The target is the TfoX N-terminal domain-containing protein of a Deltaproteobacteria bacterium, or possibly one domain of it: MSEPSPEVIAAFETALPEDDRVEQKKMFGSPCAFVHRQMFFGTFEASIVARVGPERVLALAEQPGMQVFTLAPDKQWDDYVQMDPTTDPAMVAELATEALAWAAALPKKVKRPKKKLRRRRQKASPTG

The starting binder is a nanobody (VHH): EVQLVESGGGLVQPGGSLRLSCAASGVTGRIIGMGWFRQAPGKGREFVATHIDTRRTRRTNYADSVKGRFTISRDNAGNSVYLQMNSLRAEDTAVYYCLFIALGPGNRPGREAYWGQGTQVTVSS

The two are predicted to dock like this:
């Protein structure tokens, strides 16, 4: 089980908005934050990620220590910026607040009711 | 105008103790985080300790390298942060910087980060 370092956790916790709509939970042991069931801010390995949209990510990636979030060597999530935990805490917090606003403006995901014993090829998500 | 006054650094022998202090004035938002970072010669800035006090979280975090030897604390007013450093080692030699993180003015959701100018800690025989 891989847990982020105390530095990564501290960077995440100090920047996390205090908005009542924010839900914090762990994804595979890594602290992450959601609004309207949309992830907007979190930790990944030794880094912090914020969902600010693809145009904003491209602009941010021009700065040192900022890059497009890369989940695997050939897989990028274009709407997330990835940053080092040594990033200025004010910048991390600014991006977390921006990410909250961006994700909160997205259409709210609809929670599908659990279906009793029907798990075959049926899709329960409206975007599925 | 925000001012941070750091003190308590100096020269100490291995195994010794020092207590760093950092006092903030002029901060207008609620202080929700305070901490210490350090930078050794030729190295990047390294996290040491934080104390976080938000609506969601009251937590102290330490770097593994200092856990058990260093203790972060604050005064009752929350405008001063301290670092008690015990069992000091040569590897602890660095410039130590305090950090305060506060909410933005009014009801704004932003954060303001205020860094001290640094205080030298030297652990040598």
């Amino acid at each position: 089980m891989s847990e982020p370092s105390p530095e990564v956790i501290a960077a995440f916790e100090t920047a996390l908005p205090e908005d009542d709509r924010v839900e914090q939970k762990k994804m595979f042991g890594s602290p992450c934050a959601f609004v309207h069931r949309q992830m907007f801010f979190g930790t990944f390995e030794a880094s912090i990620v914020a969902r600010v949209g693809p145009e904003r990510v491209l602009a941010l990636a021009e700065q040192p220590g900022m890059q497009v979030f890369t989940l695997a060597p050939d897989k990028q999530w274009d709407d997330y910026v990835q940053m080092d935990p040594t990033t200025d805490p004010a910048m991390v917090a600014e991006l977390a607040t921006e990410a909250l606003a961006w994700a909160a403006a997205l259409p709210k995901k609809v929670k599908r009711p659990k279906k009793k014993l029907r798990r075959r090829r049926q899709k329960a998500s409206p975007t599925g | 105008e925000v001012q941070l006054v750091e003190s308590g650094g100096g020269l100490v022998q291995p195994g010794g103790s020092l207590r760093l202090s950092c006092a903030a004035s002029g901060v207008t938002g609620r202080i929700i985080g305070m901490g210490w970072f350090r930078q050794a010669p030729g190295k990047g800035r390294e996290f040491v300790a934080t104390h976080i006090d938000t609506r969601r979280t009251r937590r102290t975090n330490y770097a593994d390298s200092v856990k058990g030897r260093f203790t972060i604390s604050r005064d009752n007013a929350g405008n001063s942060v301290y670092l008690q450093m015990n069992s000091l080692r040569a590897e602890d030699t660095a410039v130590y910087y305090c950090l305060f993180i506060a909410l933005g003015p009014g009801n704004r959701p932003g954060r303001e980060a205020y860094w001290g100018q640094g205080t030298q800690v030297t652990v040598s025989s």

The site comprises a target helix carrying Pro6, Ala10, Glu13 and Thr14, the acidic loop that follows it from Leu16 to Val22, and a second helix that includes Pro89, Ala90 and Ala93. The nanobody's CDR2 lies against the first helix and the loop, CDR3 spans the two helices, and CDR1 and the framework add contacts. Residues are numbered sequentially along each chain, not by an antibody scheme. Every structure and binding outcome here is a prediction, with no experimental measurement behind it.

The R56Y mutant, in CDR2, is predicted to bind more tightly than the starting design. The binder's Arg56 packs against target Leu16 and Val22 and hydrogen-bonds to the backbone of Asp19 and Val22. Tyr56 extends the packing to target Pro17, Glu18 and Gln24, and its backbone partners are now Pro17 and Asp19. An aromatic ring with a polar tip appears to suit this loop, enough to offset a hydrogen bond lost between binder Arg55 and the backbone of target Glu18. The mutant becomes the working design.

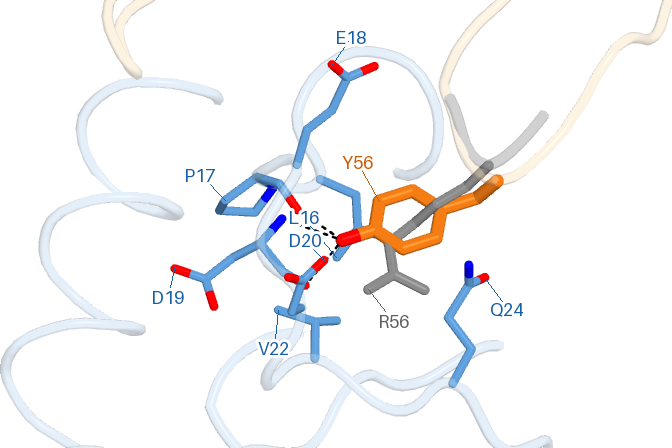
R56Y beside target Leu16 to Asp20, Val22 and Gln24, with the old side chain in gray, the new one in orange and target residues in blue. The close-ups each come from a single predicted structure, whose polar contacts are dashed; a bond that most other predictions lack is treated as absent in the text.

With R59Y, also in CDR2, the modelled interaction gets much weaker. The binder's Arg59 both rests against target Glu13 and forms a salt bridge with it. The mutant cannot be placed reliably on the target, so its contacts are unknown. Tyrosine has no positive charge, and loss of the ion pair is a plausible cause. Arg59 stays.

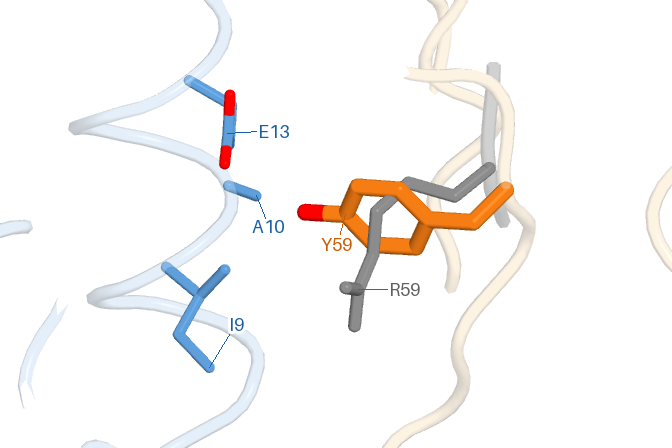
R59Y with target Ile9, Ala10 and Glu13.

The CDR2 replacement T54G is predicted to diminish binding sharply. The binder's Thr54 only grazes target Glu13 and Glu18, and Gly54 grazes just Glu18. The larger changes lie elsewhere: salt bridges from binder Arg30 to target Glu18 and from binder Arg55 to target Asp20 disappear. Binder Tyr56 also leaves target Leu16 for Asp19 and Asp20. Glycine allows more backbone freedom, so threonine may serve mainly to hold its neighbours in position. It is retained.

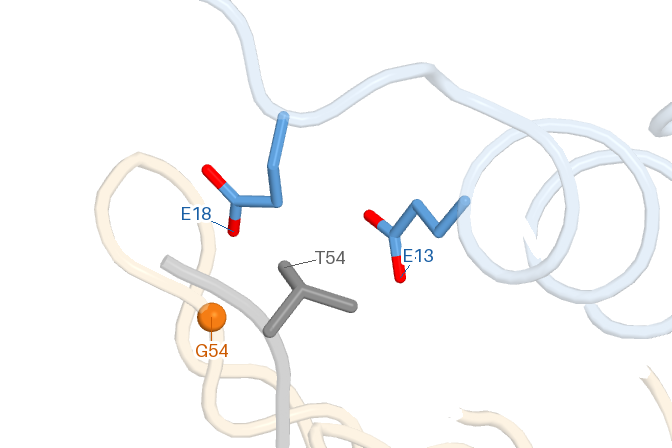
T54G with target Glu13 and Glu18.

G104R, in CDR3, is predicted to boost binding. The binder's Gly104 has no lasting contact with the target, whereas Arg104 forms a salt bridge with Glu94 on the target's second helix. Binder Pro109 also comes to lie against target Thr97. A long, positively charged side chain seems to recruit an acidic residue that glycine cannot reach. The replacement joins the working design.

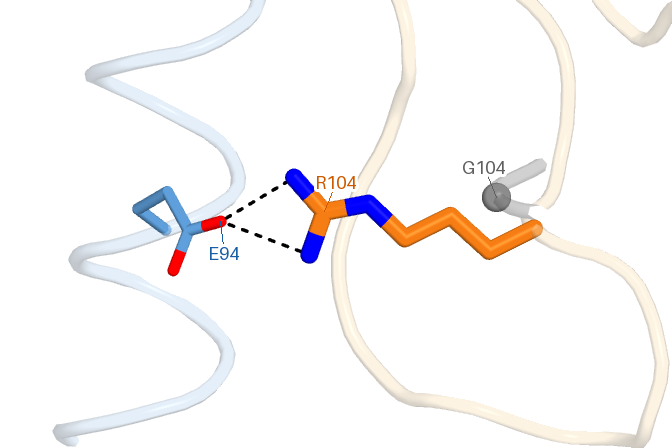
G104R with target Glu94.

Shortening another CDR3 side chain with I101V gives a mutant that is predicted to bind better. The binder's Ile101 packs against target Thr14 and Pro89, while Val101 keeps only Thr14. Binder Ile52 loses its own contact with that threonine. The contacts do not explain the gain, although a smaller side chain may fit more easily between the helices. Val101 is carried forward.

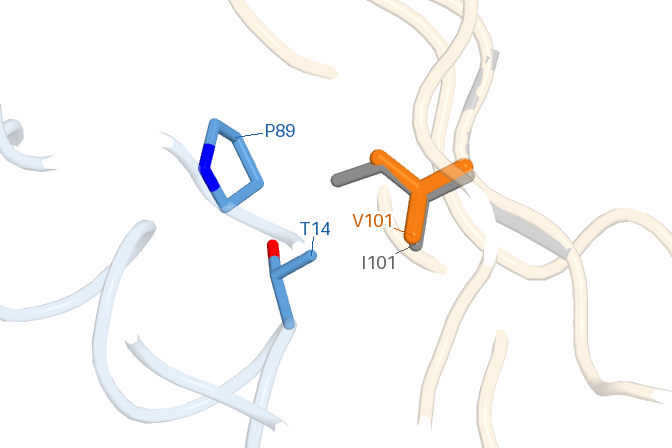
I101V with target Thr14 and Pro89.

Predicted binding is essentially unchanged by R30K in CDR1. The binder's Arg30 forms a salt bridge with target Glu18, and Lys30, despite its similar charge, makes no persistent contact. This ion pair therefore seems to contribute little, as is common for salt bridges exposed to solvent. The working design keeps Arg30.

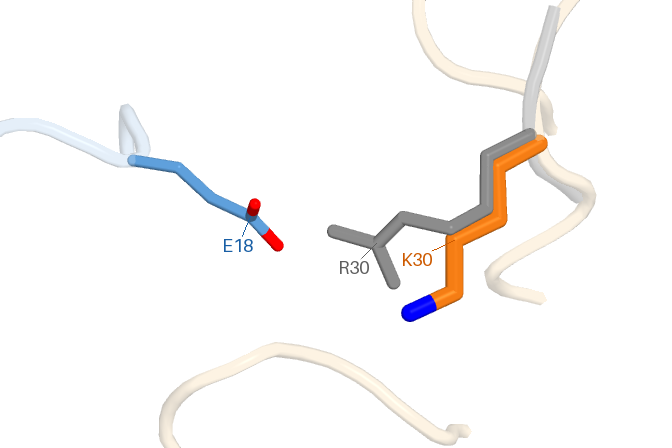
R30K with target Glu18.

The A113Y mutant, in CDR3, is predicted to bind worse. The binder's Ala113 sits lightly against target Asp88, Pro89 and Ala90. Tyr113 packs against Pro89 and Ala90 and hydrogen-bonds to the Pro89 backbone. However, binder Ile52 loses target Ala10 and Glu13, and binder Leu103 loses target Glu18. The large ring may shift the whole nanobody, buying local contact at the expense of the rest of the interface. It is not adopted.

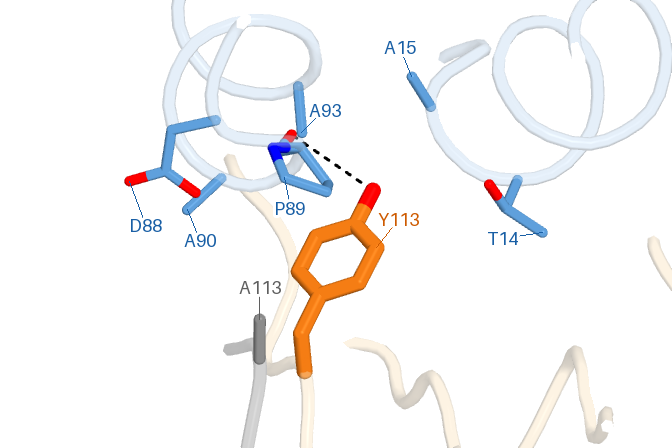
A113Y with target Thr14, Ala15, Asp88, Pro89, Ala90 and Ala93.

Combining T54S in CDR2 with L99I and G110R in CDR3 makes the modelled interaction far weaker. In the working design, binder Leu99 packs against target Pro89. Binder Thr54 only skims target Glu13 and Glu18, as binder Gly110 does target Ala93 and Thr97. The mutant yields no dependable bound structure. Serine could loosen CDR2, isoleucine moves a branch closer to the backbone, and arginine adds bulk, but these effects cannot be separated. All three replacements are dropped.

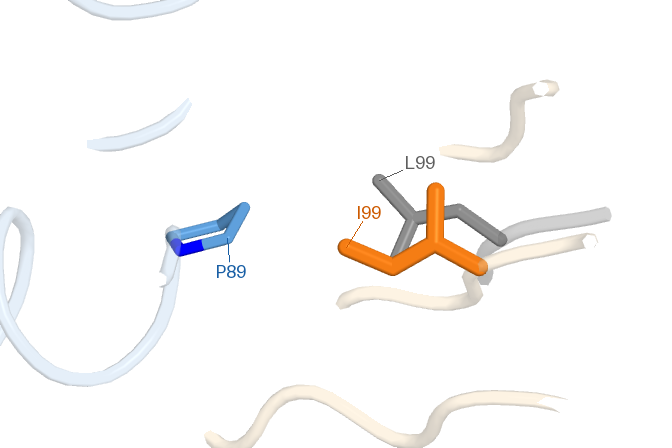
L99I with target Pro89.

With R55L in CDR2, the nanobody is predicted to bind more weakly. The binder's Arg55 packs against target Glu18, makes a backbone hydrogen bond to it, and forms a salt bridge with target Asp20. Leu55 preserves the Glu18 contacts but cannot pair with the aspartate. That selective loss suggests that positive charge is useful at this part of the acidic loop, and Arg55 remains.

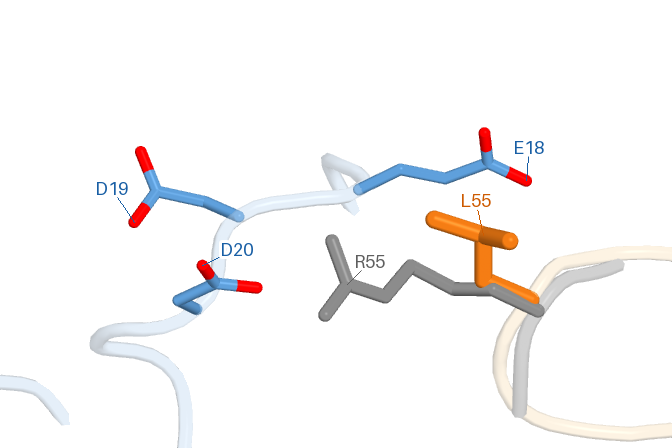
R55L with target Glu18, Asp19 and Asp20.

The mutant carrying R30L, Y56M and L99I is predicted to bind much worse. Binder Leu30 gives up the salt bridge to target Glu18, while binder Ile99 still meets target Pro89. Binder Met56 touches only target Leu16, losing the tyrosine's packing against Pro17, Glu18 and Val22 and its hydrogen bonds to the loop backbone. Elsewhere, binder Ile32, Thr50 and Leu103 lose contacts and Ile52 and Thr54 gain some. Removal of the ring is a plausible contributor, though the combination does not isolate it. The working design is unchanged.

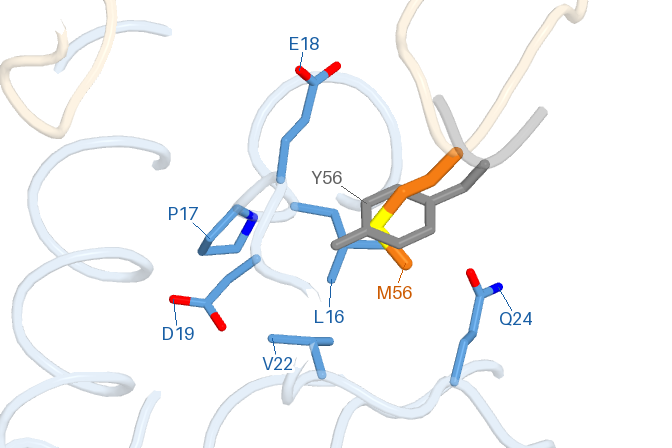
Y56M with target Leu16, Pro17, Glu18, Asp19, Val22 and Gln24.

Together, R30N, T50V and V101L are predicted to diminish binding greatly. Binder Asn30 does not hold target Glu18 as the arginine does, and Val50 in CDR2 only brushes target Ala10, against which Thr50 packs. Binder Leu101 keeps target Thr14 and adds Pro89, while framework Trp115 loses a hydrogen bond to target Asp88. Leucine resembles the earlier isoleucine in size and reach, so crowding at position 101 is possible, but the other replacements may matter as much. None is kept.

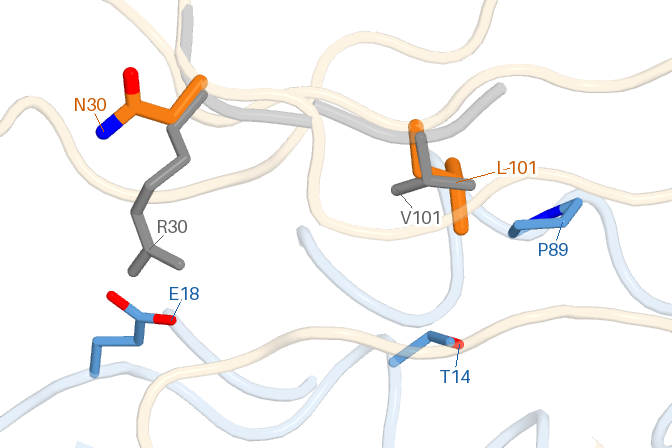
V101L and R30N with target Thr14, Glu18 and Pro89.

The modelled interaction gets much weaker with R111S in CDR3. The binder's Arg111 hydrogen-bonds to the backbone of target Thr14 and Leu16 and lies against target Ala93, linking the two helical parts of the site. No trustworthy placement emerges for the mutant. Serine is probably too short to make these links, on which this working design appears to depend. Arg111 is retained.

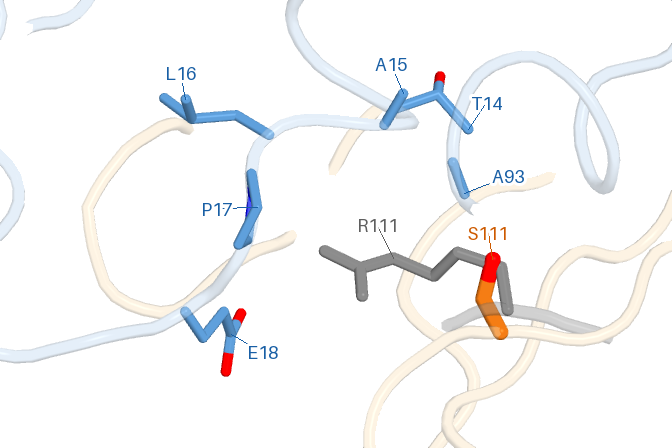
R111S, laid onto the working design's pose, with target Thr14 to Glu18 and Ala93.

A mutant with G33S in CDR1, I52V in CDR2 and A113S in CDR3 is predicted to bind more tightly. Where binder Gly33 has no stable contact, Ser33 packs against target Thr14 and hydrogen-bonds to it. Binder Val52 keeps the isoleucine's contact with target Glu13 but not that with Ala10. Binder Ser113 turns the alanine's slight contact into a hydrogen bond with target Asp88 and packing against Pro89. That proline also gains binder Val101 and loses Trp115, and framework Asn61 reaches target Pro6. Small hydroxyl side chains plausibly add hydrogen bonds without crowding, but credit belongs to the set as a whole. All three enter the working design.

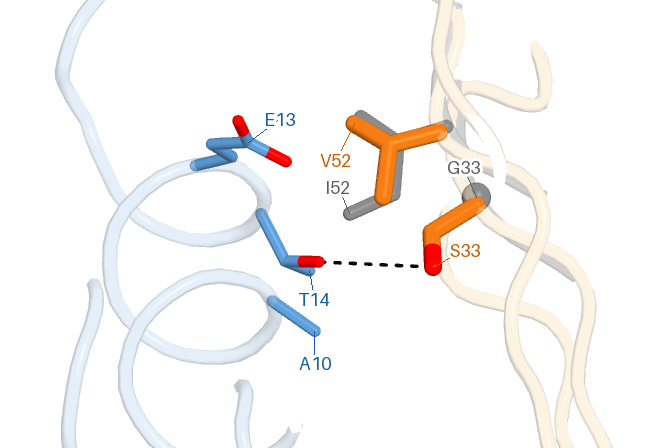
I52V and G33S with target Ala10, Glu13 and Thr14.

The R30H mutant is predicted to bind about as well as the new working design. Binder His30, like lysine before it, has no regular contact with the target, and the salt bridge to target Glu18 is lost. The result again suggests that this ion pair is dispensable. With no advantage to histidine, Arg30 stays.

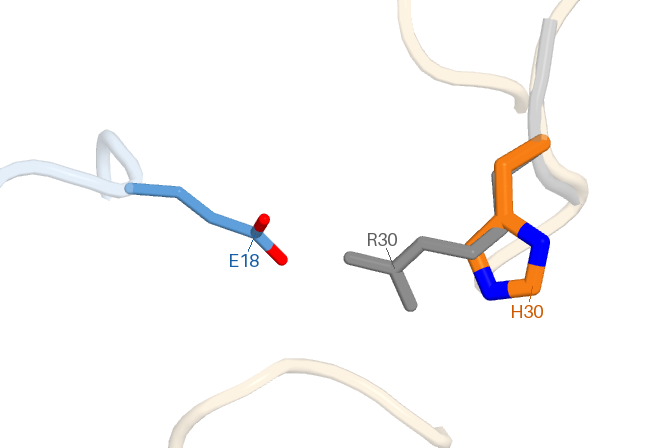
R30H with target Glu18.

S113N is predicted to diminish binding. Binder Asn113 packs against target Ala90 in place of the serine's hydrogen bond to Asp88 and contact with Pro89. Binder Ile32, Asn61 and Val101 also lose their packing against target Thr14, Pro6 and Pro89, respectively. As with tyrosine, a larger side chain here disturbs distant contacts, which suggests that space is limited. Ser113 is kept.

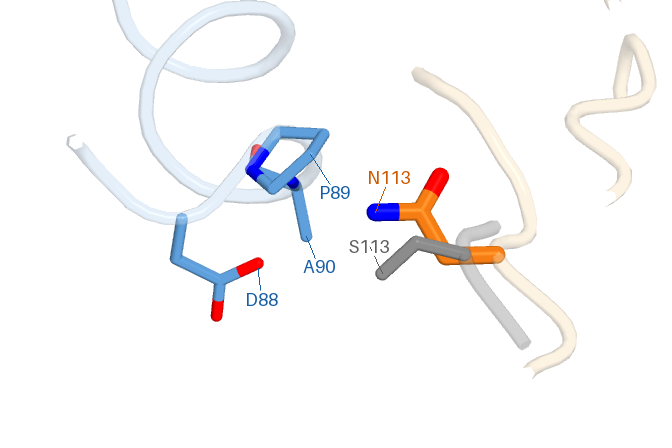
S113N with target Asp88, Pro89 and Ala90.

When R111S is made in the current working design, the modelled interaction stays about the same. The arginine's hydrogen bonds to the backbone of target Thr14 and Leu16 are gone, and binder Ser111 only grazes target Pro89, Ala90 and Ala93. Binder Ile32 also loses target Thr14. The same replacement was very costly before G33S, I52V and A113S, so their contacts may now hold the nanobody in place without the arginine. The mutant brings no gain and is not adopted.

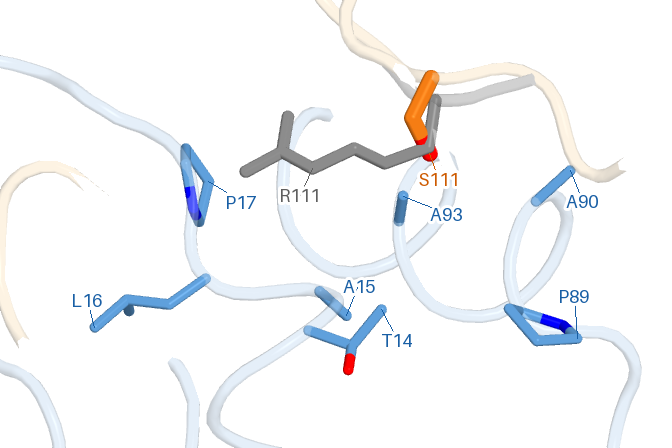
R111S with target Thr14 to Pro17, Pro89, Ala90 and Ala93.

Y56W leaves predicted binding much as it was. Binder Trp56 keeps the tyrosine's packing against target Leu16, Pro17, Glu18 and Val22 and the hydrogen bond to the Pro17 backbone. It loses contact with Gln24 and the bond to the Asp19 backbone, while binder Arg55 packs additionally against target Asp20. Either ring appears to cover the loop adequately, and Tyr56 remains.

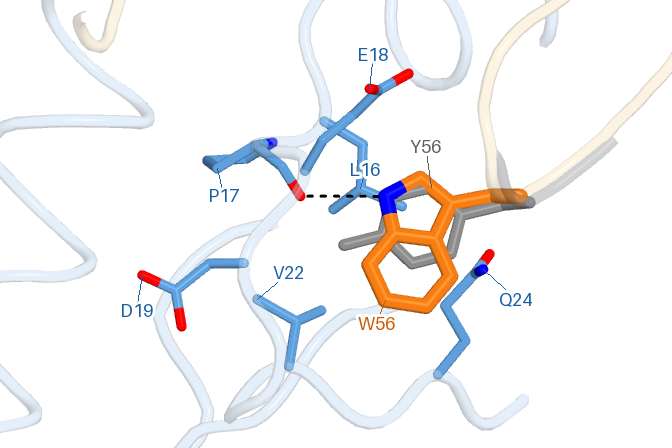
Y56W with target Leu16, Pro17, Glu18, Asp19, Val22 and Gln24.

The CDR2 replacement T57V makes no appreciable difference to predicted binding. Binder Thr57 and Val57 both pack against target Glu13. The side chains have nearly the same shape, so the hydroxyl seems unimportant here. The working design keeps Thr57.

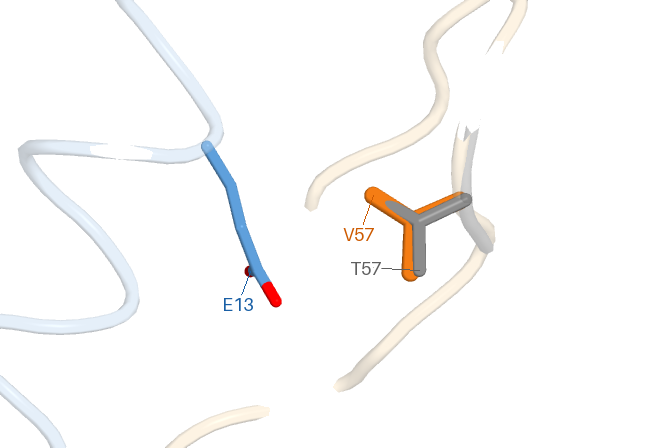
T57V with target Glu13.

The best design overall carries G33S, I52V, R56Y, I101V, G104R and A113S. It is predicted to bind far more tightly than the starting nanobody, and its interface is modelled with confidence.

Its sequence is: EVQLVESGGGLVQPGGSLRLSCAASGVTGRIISMGWFRQAPGKGREFVATHVDTRYTRRTNYADSVKGRFTISRDNAGNSVYLQMNSLRAEDTAVYYCLFVALRPGNRPGRESYWGQGTQVTVSS

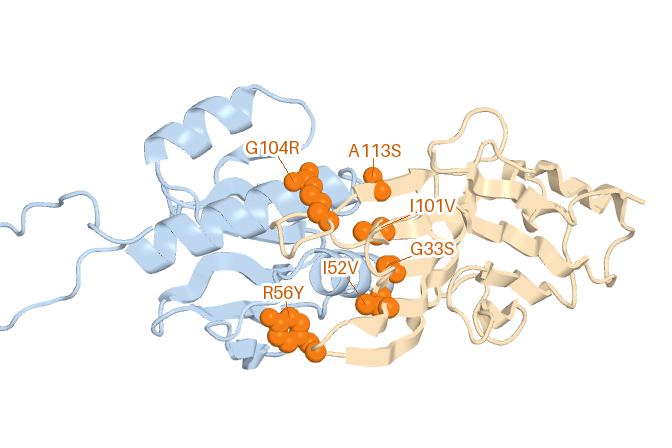
The final complex, with the target in pale blue, the binder in pale orange and the side chains that differ from the start as orange spheres.

For this target, the predictions favor an aromatic residue, tyrosine or tryptophan, at binder position 56, lying across the target loop from Leu16 to Val22. They also favor arginines at binder positions 55, 59 and 104, paired with target Asp20, Glu13 and Glu94. Not every charge counts equally: the salt bridge from binder Arg30 appears optional, and binder Arg111, which reaches the target backbone, seems critical only before the replacements at 33, 52 and 113.

Against the helices, the predictions favor compact side chains: valine at binder position 101 and, as a group, Ser33, Val52 and Ser113, with the serines hydrogen-bonding to target Thr14 and Asp88. Threonine and valine serve equally at binder position 57. The changes to avoid are glycine in place of the binder's Thr54, loss of the positive charge at 55 or 59, and side chains larger than serine at 113, where local contacts can come at a cost to the rest of the modelled interface.